The target is a SUF system NifU family Fe-S cluster assembly protein.

Target sequence: MNTDQRALYEEVILEHNRHPRHYPKNPRGSTHHAHGFNPLCNDEIQVHLKVANDSIEDIGFEGAGCAICMASASMMAEAVHGKPLDEVERLFHRVHNMLAENAPAEGVGKLRVLEGVHEFPMRVKCATLPWHVLQAALEQNSETVCTEGPSPFCPQPSQPADETTSHSTKPASGQVAG

Starting binder sequence: QMTIEEMIEYLKKVLKMSDEEYLKEYEKAKNSDDSDILLIMVIFAGGMGANMVKVGKEDHKQLLKILKKELKEQN

Structure prediction before any mutation:
């Protein structure tokens, strides 16, 4: 981490942590929602979208988390607000590759401040959680996004077993929980 | 701004703290005017709840490695 990266982290990450955009917020007329949890850092967020005309017309999020999770969520909300869904999907892949795979920070705008996070495996999960929750919201998936996979530390929405048993062939697969 | 050496010394101090001392330092750091203290204790700190100190110290160990490497390359 060089001097320029340090200064950028301090300026942008702290600003978005102290003054998160679209937070706390559930947009009027929201159409899509998802919930995510990172038990290692105890990050918990909910993302709410108003999706219309193949675009994210409005976005908000709620919850609490570490500084990197909150800043990532804030910058995500700012970056995808008002954008076409195909542009959001491209941005998601570029950001995810930068955070998880050390791909170049190209075409990610302000989110490039998070480029160094790939050196901190625990922070990769913090930084990516909001983006995975965004994707789950767009897919209208009611299951909690969890960075640690199936785990007693990853809470699920009420009655996830009933829902998976009656509606999903894969996760429920006729299986009885336990 | 702190020098690399000063950041290394601060990280060593933080890594030696008890859980209680760490949490006090985190709460103090949130209100600090020192941007490098904020970087270390707010940006590269753990999340919320019971794992905060453990996860934060893992990040501090990694940051310490990075800064020691950078210092060696300067000299």
């Amino acid at each position: 981490m060089n001097t320029d990266q340090r200064a950028l982290y301090e300026e942008v990450i702290l600003e978005h942590n102290r003054h998160p955009r679209h937070y706390p917020k559930n947009p009027r007329g929201s159409t899509h929602h998802a919930h995510g949890f990172n038990p290692l850092c105890n990050d918990e967020i909910q993302v709410h979208l108003k999706v219309a005309n193949d675009s994210i017309e409005d976005i908000g999020f709620e919850g609490a988390g570490c500084a990197i999770c909150m800043a990532s969520a804030s910058m995500m909300a700012e970056a995808v607000h008002g954008k076409p869904l195909d542009e959001v999907e491209r941005l998601f892949h570029r950001v995810h590759n930068m955070l998880a795979e050390n791909a170049p920070a190209e075409g990610v705008g302000k989110l490039r401040v998070l480029e160094g996070v790939h050196e901190f495996p625990m922070r990769v999960k913090c930084a990516t959680l909001p983006w995975h929750v965004l994707q789950a919201a767009l897919e209208q998936n009611s299951e909690t996004v969890c960075t640690e996979g199936p785990s007693p530390f990853c809470p699920q929405p009420s009655q996830p077993a009933d829902e998976t048993t009656s509606h999903s062939t894969k996760p429920a697969s006729g299986q009885v929980a336990g | 701004q702190m020098t690399i050496e000063e950041m290394i010394e601060y990280l060593k101090k933080v890594l030696k703290m008890s859980d209680e001392e760490y949490l006090k330092e985190y709460e103090k750091a949130k209100n600090s005017d020192d941007s490098d203290i904020l970087l270390i204790m707010v940006i590269f700190a753990g999340g919320m709840g019971a794992n905060m100190v453990k996860v934060g110290k893992e990040d501090h160990k990694q940051l310490l490695k990075i800064l020691k490497k950078e210092l060696k390359e300067q000299n």

All structures and binding effects described here are computed predictions, and none has been measured.

The first variant is I43F+N51F, with the starting design as the reference. Binder Ile43, in helix 3, rests against the target's Tyr9, Ile13, Leu14 and Ile68, while Asn51, in helix 4, only grazes the target's Pro39 and Leu40. Incorporating I43F+N51F is predicted to reduce affinity. No reliable bound arrangement emerges. A rigid ring may be too bulky for the hydrophobic patch that isoleucine fits, though either replacement could be responsible.

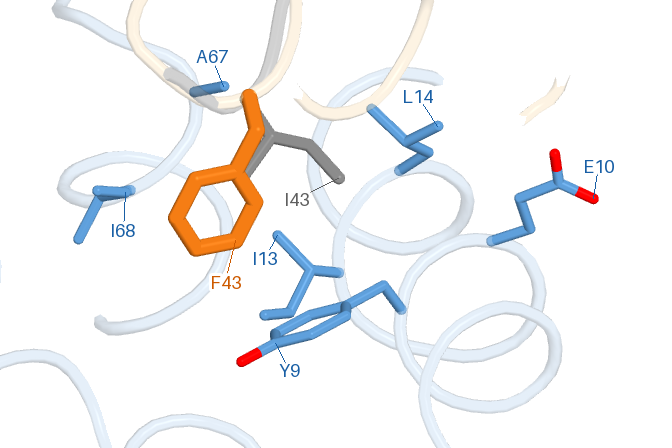
I43F near target Tyr9, Ile13, Leu14 and Ile68, with the old side chain in gray, the new one in orange and target residues in blue, as in the other close-ups. Dashes in these pictures mark polar contacts in a single prediction; the description keeps to bonds found in a majority of the models.

G46L+D59Y changes a binder loop glycine at the fringe of target Cys66 and Arg123, and a helix 4 aspartate that lies against target Phe120 and forms a salt bridge with Arg123. If G46L+D59Y is introduced, the predicted result is severely impaired binding. The binder cannot be placed with confidence. Tyrosine lacks the charge that pairs with Arg123, and leucine may crowd the loop, but their effects cannot be separated.

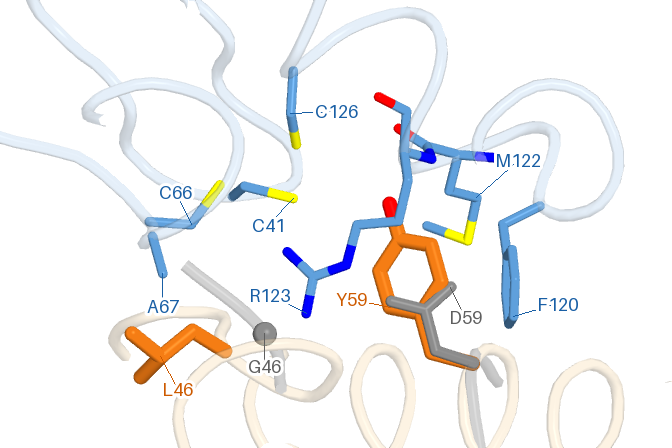
G46L and D59Y with target Cys66, Phe120, Met122 and Arg123.

In F44E+E70D, the replaced residues are Phe44 of binder helix 3, which contacts target Met1, Tyr9, Ile68 and Phe120, and Glu70 of helix 4, which brushes target Met1 and Asn2. After F44E+E70D, the binder is expected to hold the target more loosely than the reference does. Its position is again uncertain. Putting a carboxylate among nonpolar side chains is a plausible cause, although the shorter acid at 70 may contribute.

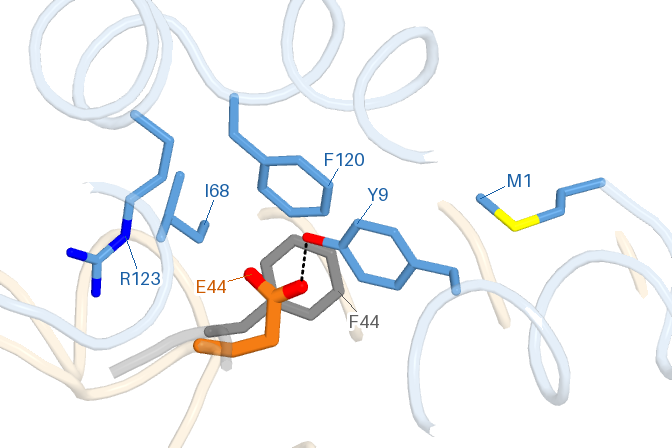
F44E among target Met1, Tyr9, Ile68, Phe120 and Arg123.

A45G+N51Q pairs a replacement at binder loop residue Ala45, whose backbone hydrogen-bonds to target Arg123, with another at the lightly engaged Asn51. With A45G+N51Q, the binder is predicted to grip the target better, and this variant becomes the reference. Gly45 keeps the hydrogen bond, and the longer Gln51 settles against target Leu40. Binder Leu39 loses contact with target Tyr9, as does binder Met48 with target Gly65. The gain could come from glutamine's reach, from glycine's backbone freedom, or from both.

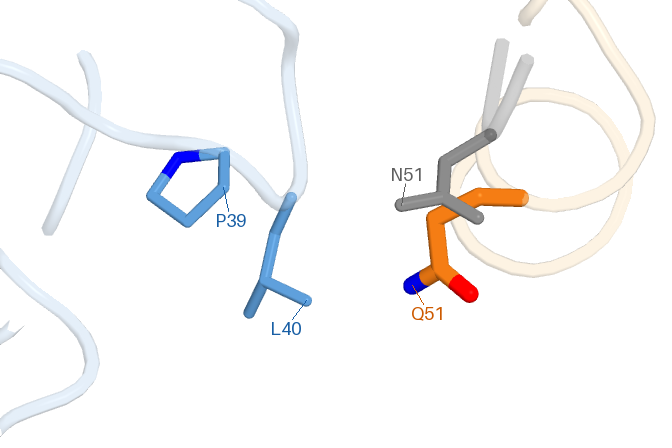
N51Q beside target Pro39 and Leu40.

L39F+F44Q alters binder helix 3, where Leu39 lies against target Arg6 and Glu10 and Phe44 occupies the patch around target Tyr9, Ile68 and Phe120. Incorporating L39F+F44Q is expected to reduce affinity sharply. No dependable complex is obtained. As with glutamate, a polar side chain at 44 probably suits these surroundings poorly, and the ring at 39 may add crowding.

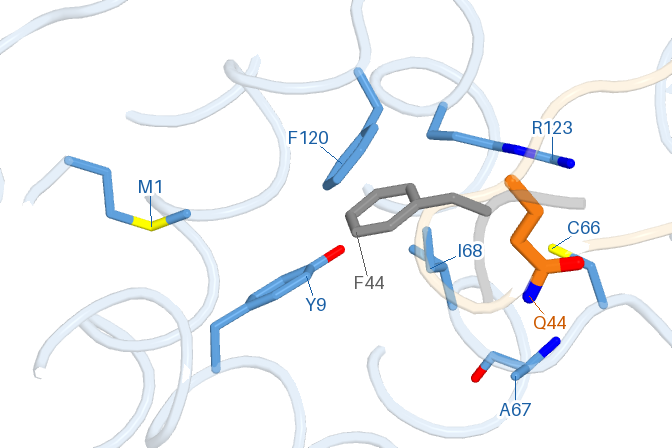
F44Q with target Met1, Tyr9, Ile68, Phe120 and Arg123.

L39M changes only that leucine, the binder's contact with target Arg6 and Glu10. If L39M is introduced, the prediction is essentially no change in binding, and the reference stays. Methionine touches the same residues. A flexible nonpolar chain of similar size can apparently cover their aliphatic portions about as well as leucine.

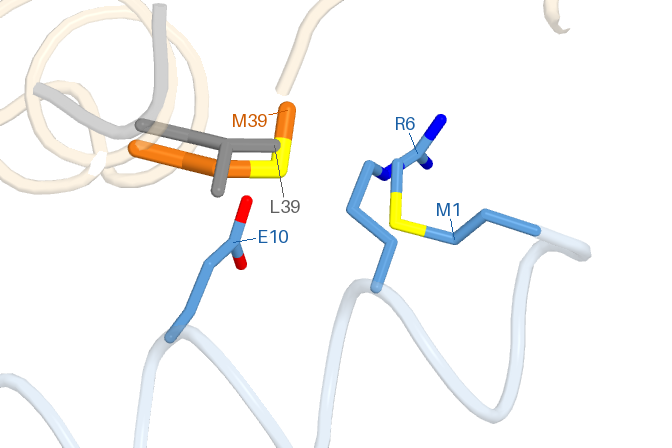
L39M next to target Met1, Arg6 and Glu10.

M48R+Q51N replaces binder loop residue Met48, now only skimming target Asn42, and returns Gln51, which contacts target Leu40, to asparagine. After M48R+Q51N, the binder is predicted to hold on much more tightly than the reference does, and both replacements are carried forward. Arg48 hydrogen-bonds to the backbone of target Asn42 and Ala64 and lies along Ala64 and Gly65, while Asn51 is marginal again. Binder Glu70 gains a hydrogen bond to target Thr3 and a salt bridge with Arg6, whereas binder Met7 and Asp36 let go of Arg6. Arginine's long chain and guanidinium donors suit exposed backbone carbonyls, making it the likelier contributor, though this variant does not isolate it.

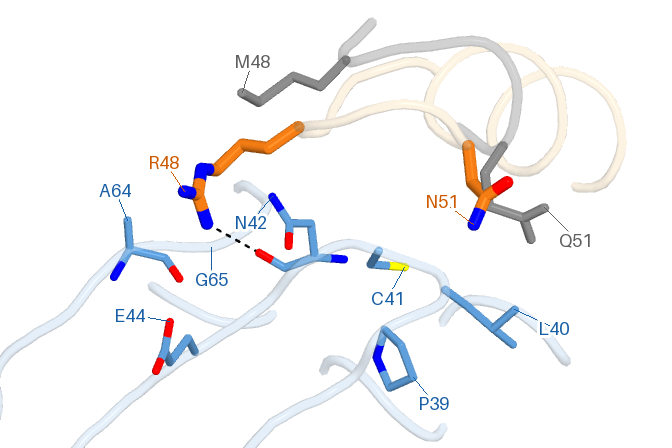
M48R and Q51N with target Pro39, Leu40, Asn42, Ala64 and Gly65.

L38Q+L39I replaces neighboring leucines in binder helix 3: Leu38 meets target Leu14, and Leu39 meets target Arg6 and Glu10. With L38Q+L39I, the modelled grip on the target is worse. Gln38 stays against Leu14 and adds a hydrogen bond to target Arg18, but Ile39 retains only Glu10. Binder Val42 picks up target Leu14 and Phe44 picks up Glu10, while both Ile43 and Phe44 leave target Tyr9 and Phe44 also leaves Met1. The helix seems to sit differently, and the new hydrogen bond may not repay the lost nonpolar contact.

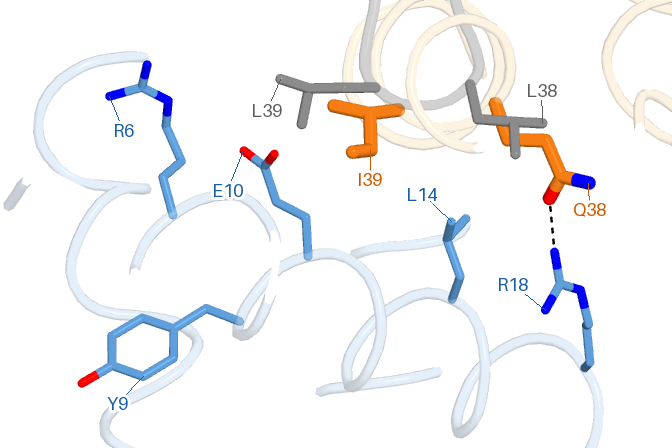
L38Q and L39I facing target Arg6, Glu10, Leu14 and Arg18.

F44V acts on the binder ring that spans target Met1, Tyr9, Ile68 and Phe120, at a residue whose backbone now hydrogen-bonds to target Arg123. Incorporating F44V is predicted to reduce affinity. Valine keeps the backbone bond but reaches only Phe120. Elsewhere, binder Asp59 gains contact with target Met122, and Glu70 loses its bond to target Thr3. Being hydrophobic is apparently not enough here: the side chain probably must also be large enough to bridge the patch.

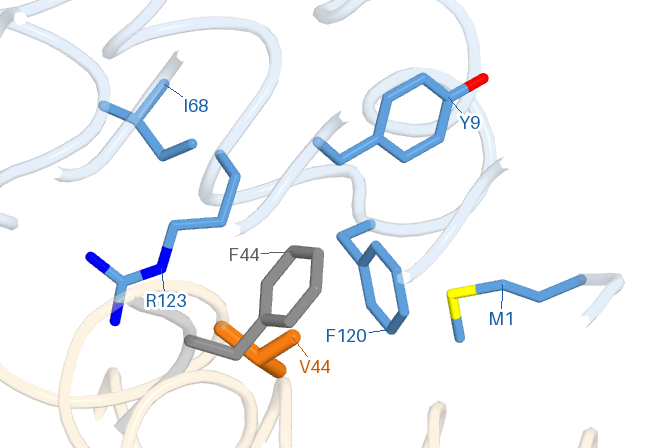
F44V with target Met1, Tyr9, Ile68, Phe120 and Arg123.

G46A adds a methyl group to binder Gly46, whose backbone hydrogen-bonds to target Arg123 in the current reference. If G46A is introduced, the computed verdict is a large impairment of binding. Ala46 loses that bond and hardly meets Arg123. Binder Glu70 also releases target Thr3 and Arg6, although Asp36 regains its salt bridge with Arg6. So large an effect from so small a group suggests that the loop needs a conformation or close approach that only glycine allows, which also fits the earlier leucine variant.

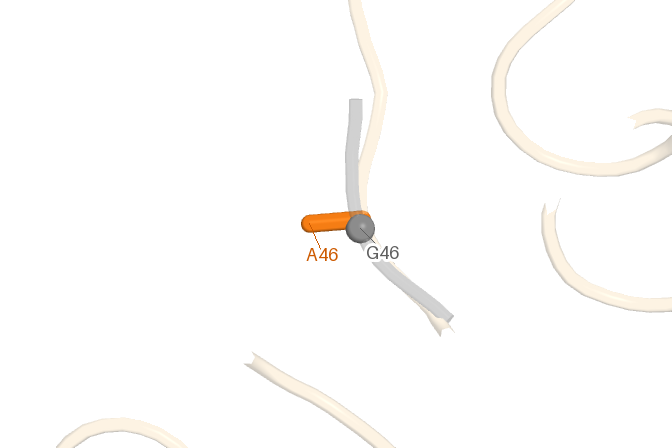
G46A, with no target residue near enough to be drawn.

L39V+L67E changes binder residues that share target Arg6: Leu39, which also touches target Glu10, and Leu67 in helix 4. After L39V+L67E, the binder is expected to hold on far more loosely than the reference does. Its placement is too uncertain to assign contacts. Valine is short and less favorable in a helix, and glutamate removes a nonpolar side chain that may support the binder's fold. Either could outweigh any attraction between Glu67 and the target arginine.

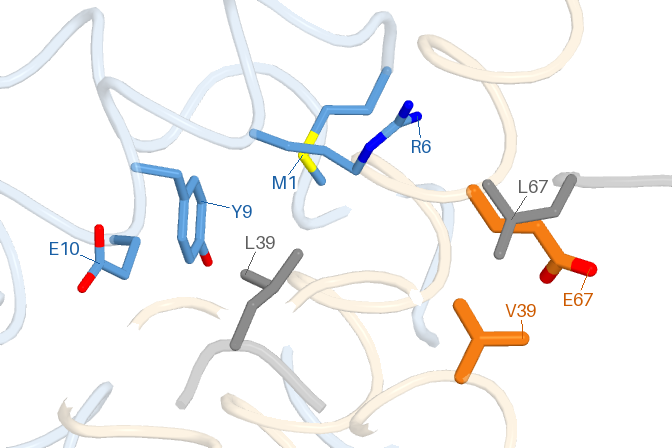
L39V and L67E laid onto the reference's pose, with target Met1, Arg6, Tyr9 and Glu10.

R48Y replaces the binder arginine that hydrogen-bonds to the backbone of target Asn42 and Ala64 and rests on Ala64 and Gly65. With R48Y, the binder is predicted to grip the target worse. Tyrosine covers Asn42, Ala64 and Gly65 but makes neither hydrogen bond. This single replacement suggests that arginine's polar bonding matters beyond the surface it covers.

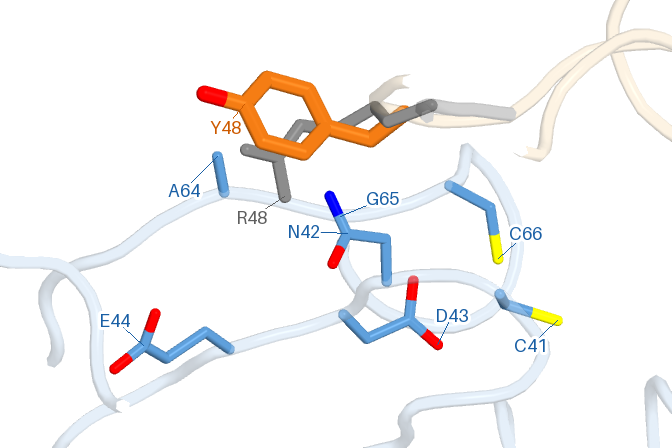
R48Y beside target Asn42, Ala64 and Gly65.

N51K+L63H involves binder Asn51, at the edge of target Pro39 and Leu40, and Leu63, which sits against target Phe120 from helix 4. Incorporating N51K+L63H is expected to reduce affinity. Lys51 finds no lasting partner, while His63 still contacts Phe120. Despite some new contacts elsewhere, binder Gly46 loses its bond to target Arg123, Arg48 its packing against target Ala64, and Glu58 its contact with target Met122. A more polar neighbor for Phe120 or a disturbed loop could explain the decline.

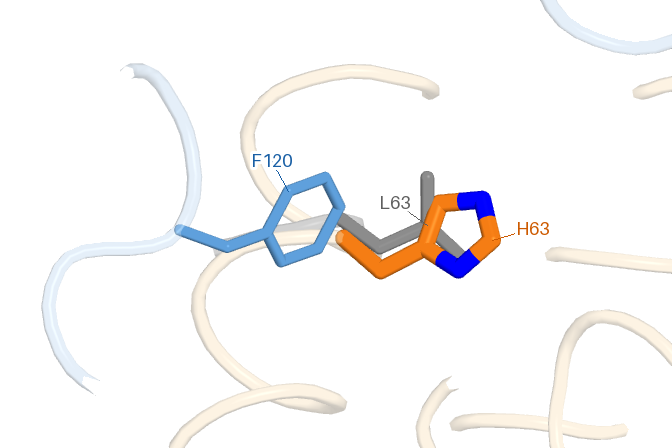
L63H next to target Phe120.

R48E+Q62K reverses the charge of binder Arg48, the partner of the target's Asn42 and Ala64 backbone, and replaces Gln62 of helix 4, which touches target Phe120 and Pro121. If R48E+Q62K is introduced, the predicted effect on binding is impairment. Lys62 keeps both contacts, but Glu48 has no stable one. The bond from binder Gly46 to target Arg123 and the bridge from Glu70 to target Arg6 disappear, though Met7 and Asp36 return to Arg6. Glutamate cannot donate hydrogen bonds to carbonyls and may be repelled by nearby target Glu44, so it is the likelier cause, without clearing lysine.

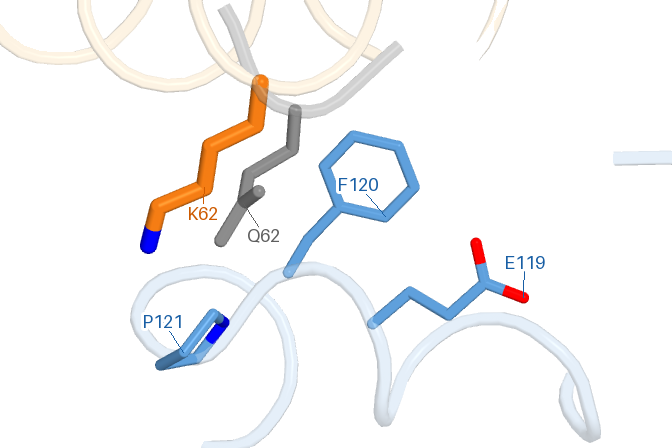
Q62K with target Glu119, Phe120 and Pro121.

Q62I changes only that binder glutamine beside target Phe120 and Pro121. After Q62I, the binder is predicted to hold on more tightly than the reference does, and this variant becomes the new reference. Ile62 contacts Phe120 alone. Binder Met7 and Asp36 re-engage target Arg6, and Glu70 trades its hydrogen bond to target Thr3 for one to the Met1 backbone. Isoleucine probably completes a nonpolar surround for the target ring, together with binder Phe44, Leu63 and Ile66.

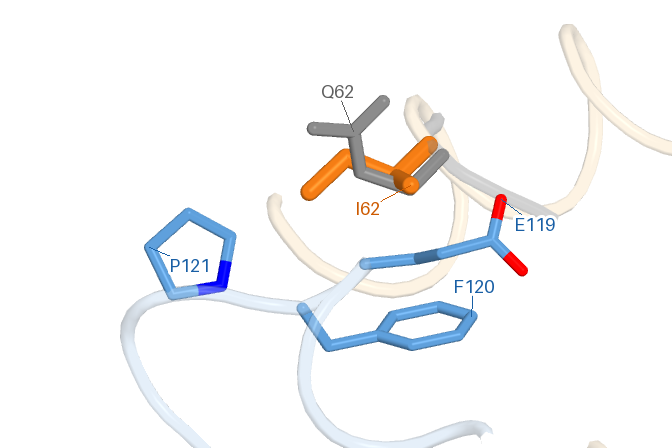
Q62I with target Glu119, Phe120 and Pro121.

D36E+F44V lengthens Asp36 of binder helix 3, which forms a salt bridge with target Arg6, and shrinks Phe44, here against target Tyr9, Ile68 and Phe120. With D36E+F44V, the modelled grip is far worse. Glu36 loses the bridge and lies near the like-charged target Glu10. Val44 again keeps only Phe120 and its backbone bond to Arg123, while binder Arg48 gains a backbone hydrogen bond with target Cys41. The drop exceeds that for F44V alone, hinting at an added cost from Glu36, although the references differ.

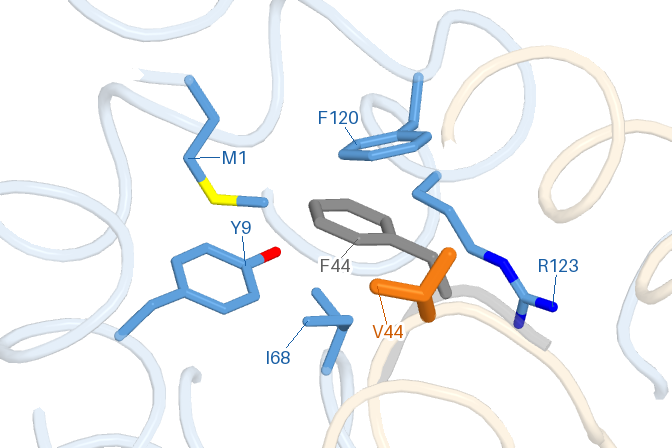
F44V surrounded by target Met1, Tyr9, Ile68, Phe120 and Arg123.

The best design overall is the starting binder with A45G+M48R+Q62I. It is predicted to bind far better than the start, and its interface is modelled with confidence.

Final binder sequence: QMTIEEMIEYLKKVLKMSDEEYLKEYEKAKNSDDSDILLIMVIFGGGRGANMVKVGKEDHKILLKILKKELKEQN

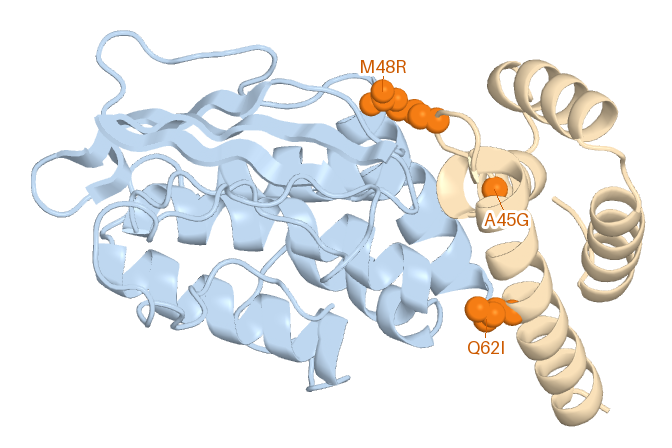
The whole final complex, with the target in pale blue, the binder in pale orange and side chains that differ from the start as orange spheres.

The predictions favor a hydrophobic center. Binder Ile43 covers target Tyr9, Ile13, Leu14 and Ile68, a large ring at binder position 44 bridges to target Phe120, and nonpolar side chains at 62, 63 and 66 enclose that phenylalanine. Leucine or methionine serves at binder position 39. In the binder's loop, the predictions favor glycine at 46, whose backbone meets target Arg123, and arginine at 48 to donate hydrogen bonds to the target backbone at Asn42 and Ala64. Gly45 is retained but never tested alone. Binder Asp59 and Asp36 pair with target Arg123 and Arg6, though neither is tested alone either.

The clearest things to avoid are shrinking binder Phe44, adding a side chain at Gly46 and giving up the hydrogen bonds of Arg48. Evidence from combined replacements also argues, less firmly, against polar residues at binder positions 38, 44, 63 and 67, a ring at 43, beta-branched residues at 39, and a longer acid at 36 that approaches target Glu10.